User: The target is a senescence domain-containing protein from an unclassified Pseudogymnoascus.

Target sequence: MGPWPTTASRALRARSGWAVVAAIKGLTTAVVGLKEDTGKLLAEQARTASLLGAVDKSTVMVGKEVNFVARVVAKVEKAVGKLARAVAVVPRTGEKRKRGQGDEEEGNGGSSAIR

Starting binder: DYKKLDKAHKKFADLFNKLLNKIKDKADPNVVKDMEKIAKDIDKVGDAIKELVKELQKGGVDEKIINDFQKELADIFNDETDRAQKEFDEVEKQ

Co-folded model of the target and the binder:
């Protein structure tokens, strides 16, 4: 038990933290699924356009629509990563952590999406 | 409040489906099938967001963190949807 708060407070926090982590994972899974399906279609559209040497209006529209979703996916992934860090670092109301912690999420967002 | 985020996500999903419906009869059936799967994935993301916001609230996460997250997502959905609508309007003019 060590330096933990009272047993009742710690139990409530642990259970709430587990459910929040599960829900973050649920959203991450949904976004990754969307990312995979969007990326597949984007690659097929690029290959098809190259092979045919001609692009009609419907092909242009599909390409733009898929890029639209891809931009949303990238930004939502970054927002989820930021949330995950904020919950892990400051899981309850208390003294705010200071000294540049905001900048850390910027690097994480770009790296996590690729790694 | 979750209502603004829900509305922004619905705008995103609705624009995707509107454009899908416009190309449905003209595009390759396999492309349409893949786009319909993407539409379902968009709905799943909305459902997962709803569940996450509920769990954050039940978990006693700082309201500022919850509100900042909801606002960030709403802004993403609204801004990218507005950008896409303008891009599609330009294509339609041609």
């Amino acid at each position: 038990m060590g330096p933990w708060p009272t047993t009742a407070s710690r139990a409530l926090r642990a259970r709430s933290g587990w459910a929040v982590v599960a829900a973050i994972k649920g959203l991450t899974t949904a976004v990754v699924g969307l990312k995979e399906d969007t990326g597949k279609l984007l690659a097929e559209q690029a290959r098809t356009a190259s092979l045919l040497g001609a692009v009609d209006k419907s092909t242009v529209m599909v390409g733009k629509e898929v890029n639209f979703v891809a931009r949303v996916v990238a930004k939502v992934e970054k927002a989820v990563g930021k949330l995950a860090r904020a919950v892990a670092v400051v899981p309850r109301t208390g003294e705010k952590r200071k000294r540049g912690q905001g900048d850390e999420e910027e690097g994480n967002g770009g790296s996590s999406a690729i790694r | 409040d979750y209502k603004k985020l829900d509305k922004a996500h619905k705008k995103f999903a609705d624009l995707f489906n509107k454009l899908l419906n416009k190309i449905k009869d003209k595009a390759d059936p396999n492309v349409v099938k893949d786009m319909e799967k993407i539409a379902k994935d968009i709905d799943k993301v909305g459902d997962a967001i709803k569940e996450l916001v509920k769990e954050l609230q039940k978990g006693g996460v700082d309201e500022k963190i919850i509100n900042d997250f909801q606002k960030e997502l709403a802004d993403i959905f609204n801004d990218e949807t507005d950008r896409a609508q303008k891009e599609f309007d330009e294509v339609e003019k041609q």

Expert: All structures and binding outcomes here are computed predictions, not measurements.

User: The binder's Ala48, in helix 2, touches target Leu27. Does A48T give the target a stronger partner?

Expert: No, an equivalent one is predicted, so the starting design stays. Threonine also reaches target Gly26 and Ala30, but these small residues probably offer little surface to bury.

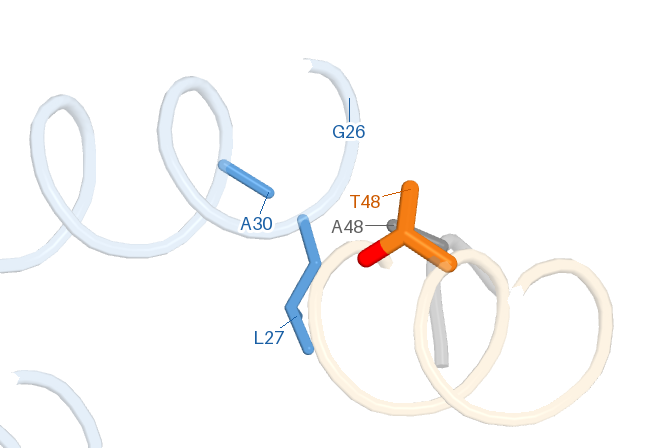
A48T beside target Gly26, Leu27 and Ala30, with the old side chain gray, the new one orange and target residues blue. The close-ups each come from a single predicted structure, whose polar contacts are dashed; the text goes by what most predictions agree on, which may be fewer bonds.

User: Binder Leu19, in helix 1, meets target Glu65, and Leu56, in helix 2, meets target Val20 and Leu83. Do L19T and L56M together improve or spoil binding?

Expert: They improve predicted binding, and both are carried forward. Each keeps its partners, while binder Ile23 gains target Val62, and binder Thr81 and Phe88 gain target Phe68. Threonine may suit a charged neighbor, or flexible methionine may fit better, but their effects cannot be separated.

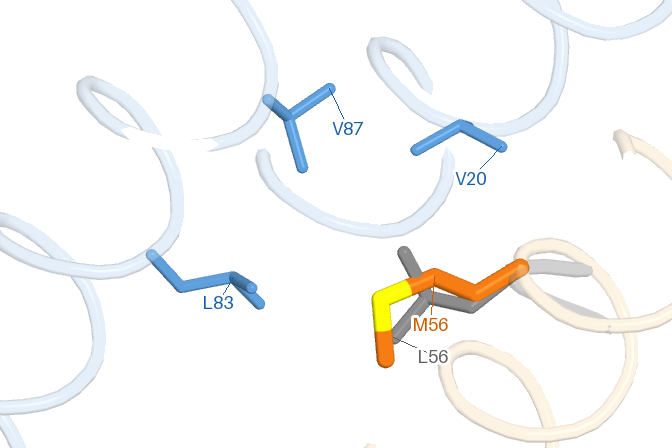
L56M with target Val20, Leu83 and Val87.

User: Binder Asp34, in helix 2, lies against target Leu41 and near Glu44. Would the D34L variant be preferred over the best design so far?

Expert: Yes, it is predicted to bind better, and it is kept. Leucine rests against target Lys40, Leu41 and Glu44, and several nearby contacts shift. It probably helps by removing a repulsion between acids and giving Leu41 a nonpolar partner.

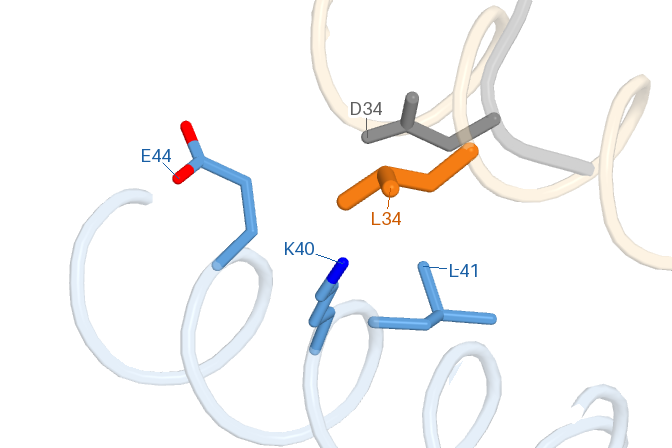
D34L with target Lys40, Leu41 and Glu44.

User: Binder Arg83, in helix 3, sits against the like-charged target Arg71. Does R83K make a stronger partner?

Expert: No, it is modelled as equivalent, so arginine stays. Lysine keeps the contact and the positive charge, presumably leaving any repulsion in place.

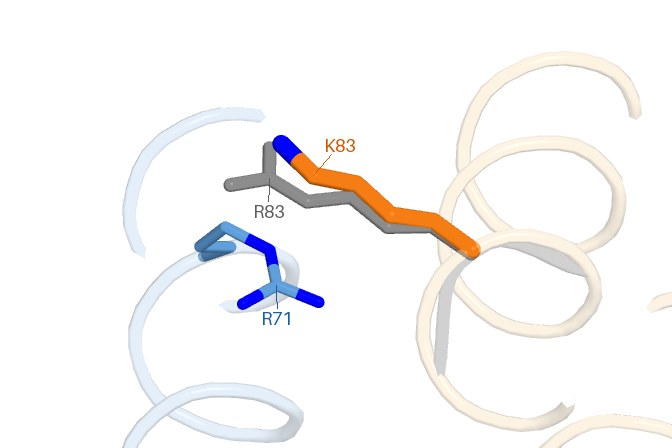
R83K near target Arg71, with the old binder laid onto the new pose.

User: Binder Lys58 has no steady target contact, while Phe77, in helix 3, covers target Val72 and Val76. Do K58R and F77Q help or harm binding?

Expert: They seem to do neither in the predictions, and are not kept. Arg58 finds no lasting partner, and Gln77 only grazes target Val72. Binder Ile76 also covers both valines, which may make the ring dispensable.

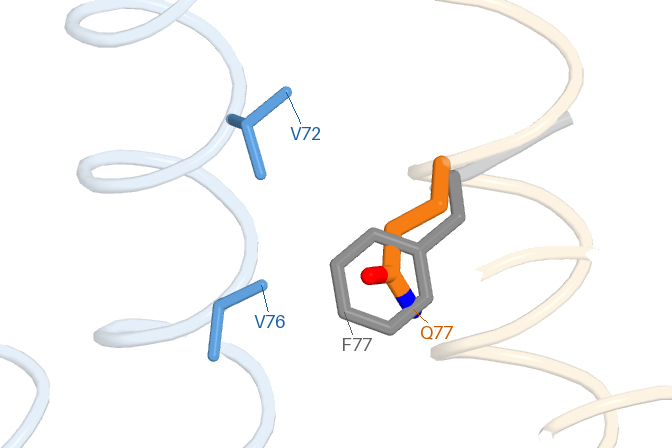
F77Q with target Val72 and Val76.

User: Binder Glu87, in helix 3, forms a salt bridge with target Arg71. Would E87K be preferred?

Expert: No, neither design is predicted to bind better, so glutamate stays. Lysine loses the bridge and just brushes target Lys64. The bridge may matter little because binder Glu80 also pairs with Arg71.

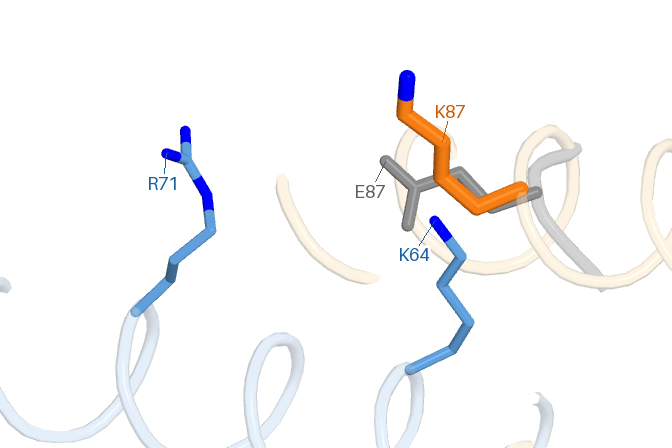
E87K with target Lys64 and Arg71.

User: Binder Thr19 touches target Glu65, while Glu80, in helix 3, meets target Val72 and forms salt bridges with Arg71 and Lys75. Do T19K and E80Q make a stronger partner?

Expert: No, an equivalent one is expected, and neither is adopted. Lys19 adds target Met61. Gln80 loses the bridges but hydrogen-bonds to target Arg71 and still touches Val72 and Lys75, which may compensate.

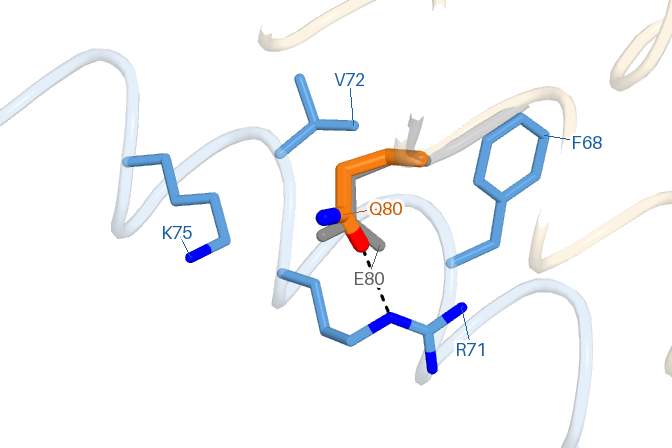
E80Q with target Phe68, Arg71, Val72 and Lys75.

User: Binder Val31, in helix 2, contacts target Leu41, Glu44 and Val62. Does V31T tend to improve or spoil binding?

Expert: Predicted binding hardly moves, and valine stays. Threonine keeps only target Val62, so the contacts do not explain why it is tolerated.

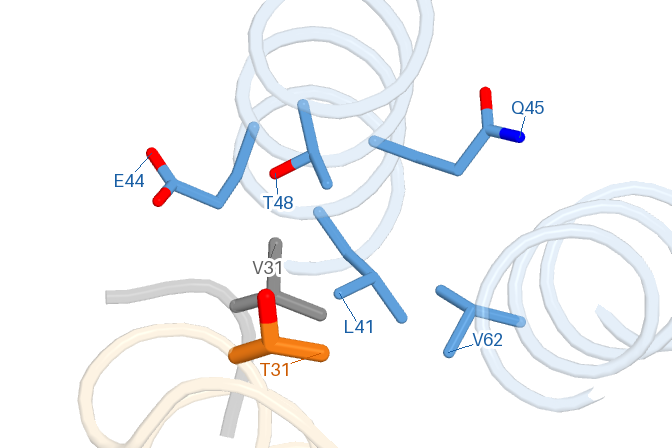
V31T with target Leu41, Glu44 and Val62.

User: Binder Phe88, in helix 3, spans target Met61, Lys64, Glu65 and Phe68. Would F88V engage the target better than the best design so far?

Expert: No, the two are predicted to bind about equally, so phenylalanine remains. Valine reaches only target Met61. New contacts from binder Thr19 to Met61 and binder Glu87 to Lys64 may offset the loss.

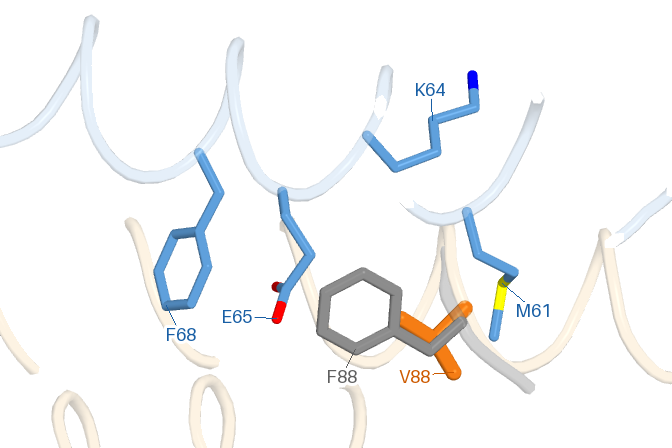
F88V with target Met61, Lys64, Glu65 and Phe68.

User: Binder Phe16, in helix 1, touches target Glu65 and Val69, and Glu55, in helix 2, touches target Ala19, Val20 and Ala23. Do F16Y and E55V give a stronger partner?

Expert: No, a comparable one is predicted, and both are set aside. Each replacement keeps the same neighbors, suggesting that the added hydroxyl and the lost charge change little together.

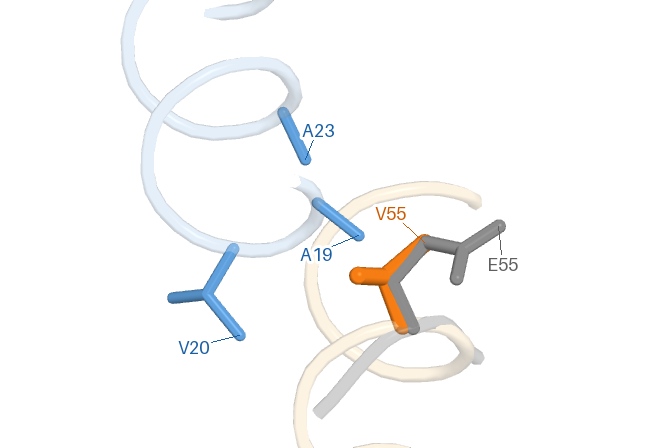
E55V with target Ala19, Val20 and Ala23.

User: Binder Phe16 and Thr19 both lean on target Glu65. Do F16H and T19H improve or spoil binding?

Expert: Neither, by the predictions, so they are not kept. Both histidines hydrogen-bond to target Glu65, and His19 also bonds to the backbone of target Met61. His16 loses target Val69, however, and the new bonds may merely replace bonds to water.

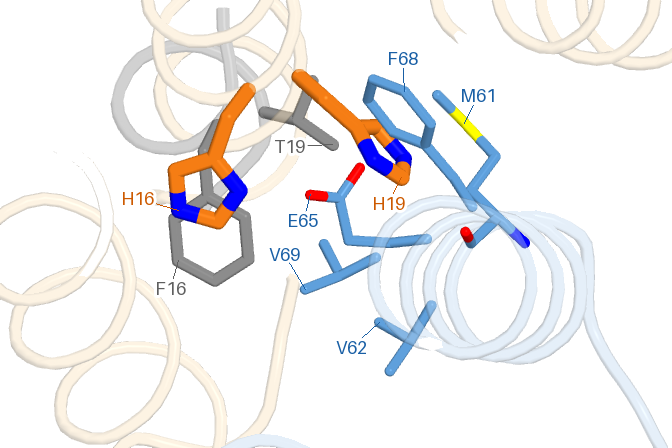
F16H and T19H with target Met61, Glu65 and Val69.

User: Binder Val45, in helix 2, sits on target Ala30, Val31 and Leu34, and binder Glu87 pairs with target Arg71. Would V45L with E87A be preferred?

Expert: No, modelled binding is similar, and neither is carried forward. Leu45 only skims those three residues and target Leu27, while Ala87 loses the bridge and grazes target Lys64. The longer side chain at 45 apparently brings no closer fit.

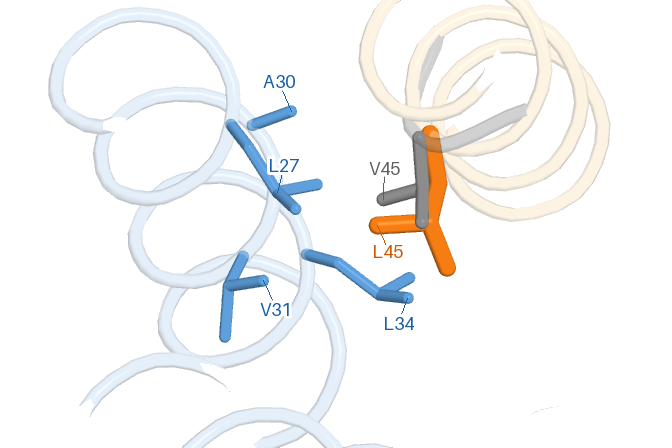
V45L with target Leu27, Ala30, Val31 and Leu34.

User: Back at binder Val31, against target Leu41, Glu44 and Val62, does V31L make a stronger partner?

Expert: No, it is computed to be equivalent, so valine stays. Leucine keeps those contacts and adds target Gln45 and Thr48. Since threonine is also tolerated, this position seems fairly insensitive to how much it touches.

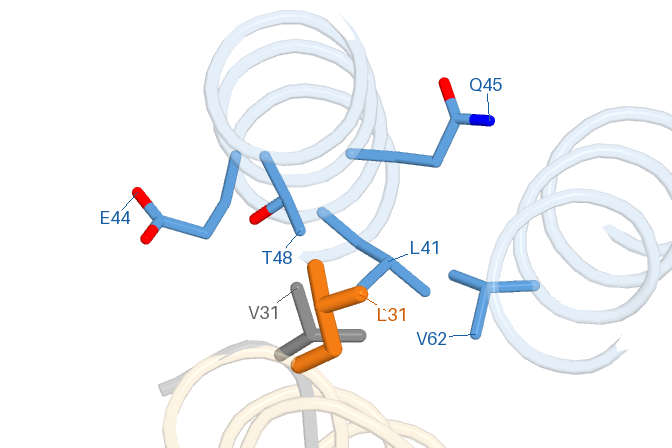
V31L with target Leu41, Glu44, Gln45, Thr48 and Val62.

User: Binder Phe12, in helix 1, rests on target Phe68 and Val72, and binder Glu87 bridges to target Arg71. Do F12Q and E87R help or harm?

Expert: They are predicted to do neither, and are left out. Gln12 keeps both neighbors, perhaps through its methylene groups. Arg87 gives up the bridge and lightly touches target Lys64, again suggesting that this pairing is optional.

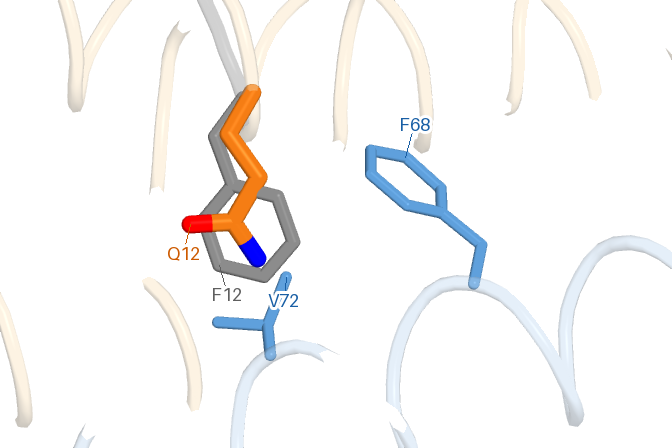
F12Q with target Phe68 and Val72.

User: Binder Phe77 covers target Val72 and Val76, and binder Phe88 meets target Met61, Lys64, Glu65 and Phe68. Would F77L with F88Y be preferred?

Expert: No, neither design has a predicted edge, so both phenylalanines stay. Leu77 only brushes target Val72. Tyr88 loses target Phe68 but hydrogen-bonds to Glu65, possibly an even trade.

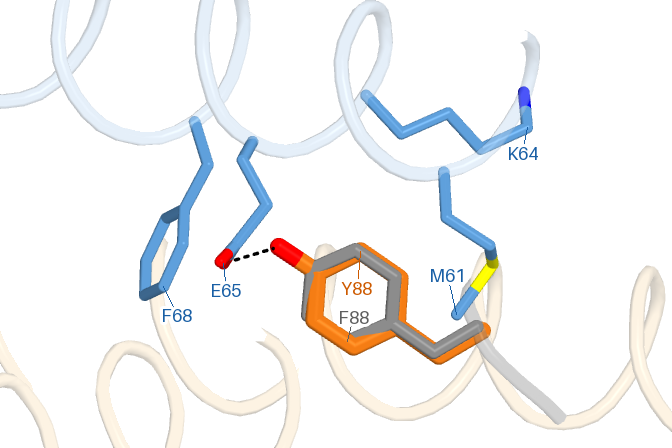
F88Y with target Met61, Lys64, Glu65 and Phe68.

User: Binder Leu52, in helix 2, nestles among target Ala23, Ile24, Leu27 and Leu83, and binder Phe88 reaches from target Met61 to Phe68. Do L52F and F88I give a stronger partner?

Expert: No, a weaker one is predicted, and both are dropped. Phe52 keeps the same neighbors, and Ile88 reaches only target Met61. Binder Val61 and Ile65 lose target Val20 and Ala86, respectively. Because valine is tolerated at 88, crowding by Phe52 is a plausible cause, though neither replacement is tested alone.

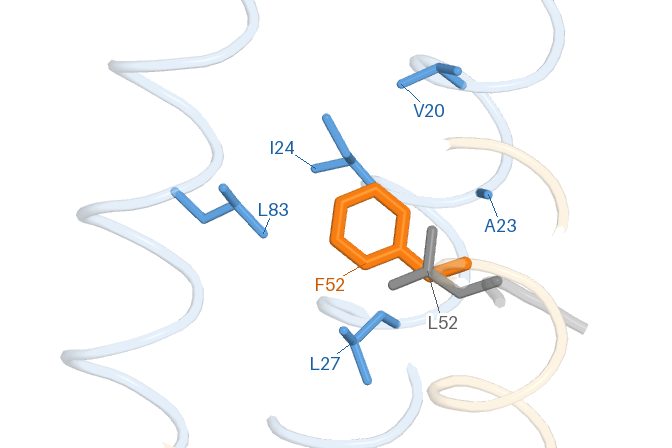
L52F with target Val20, Ala23, Ile24, Leu27 and Leu83.

User: Which design is best overall?

Expert: The one carrying L19T, D34L and L56M, which is predicted to bind far better than the start, with a confidently modelled interface.

Final sequence: DYKKLDKAHKKFADLFNKTLNKIKDKADPNVVKLMEKIAKDIDKVGDAIKELVKEMQKGGVDEKIINDFQKELADIFNDETDRAQKEFDEVEKQ

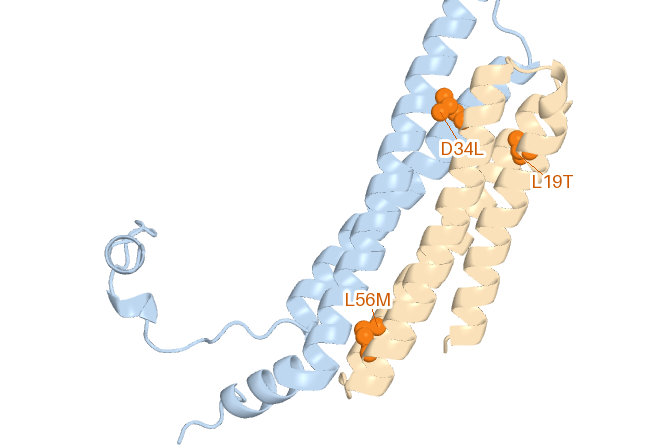
The final complex, with the target pale blue, the binder pale orange and the side chains from L19T, D34L and L56M as orange spheres.

User: What does this target want from a binder?

Expert: The predictions favor a long, mostly nonpolar helical face. Binder Ile38, Ile42, Val45, Ile49 and Leu52 follow the target from Ala23 to Leu41. Binder Phe69, Leu73 and Ile76 cover target Val72 to Leu83, and binder Phe12, Phe16 and Phe88 gather around target Glu65 and Phe68. Many of these positions are never varied, so their importance is inferred from contacts.

On the binder, the predictions most clearly favor leucine over aspartate at 34, along with threonine at 19 and methionine at 56 as a pair. They tolerate some non-aromatic side chains at 12, 77 or 88, and the loss of salt bridges at 80 or 87, in separate variants. Extra hydrogen bonds to target Glu65 bring no evident gain. They argue against placing an acid at binder position 34, beside target Glu44, and against combining a bulky phenylalanine at 52 with isoleucine at 88.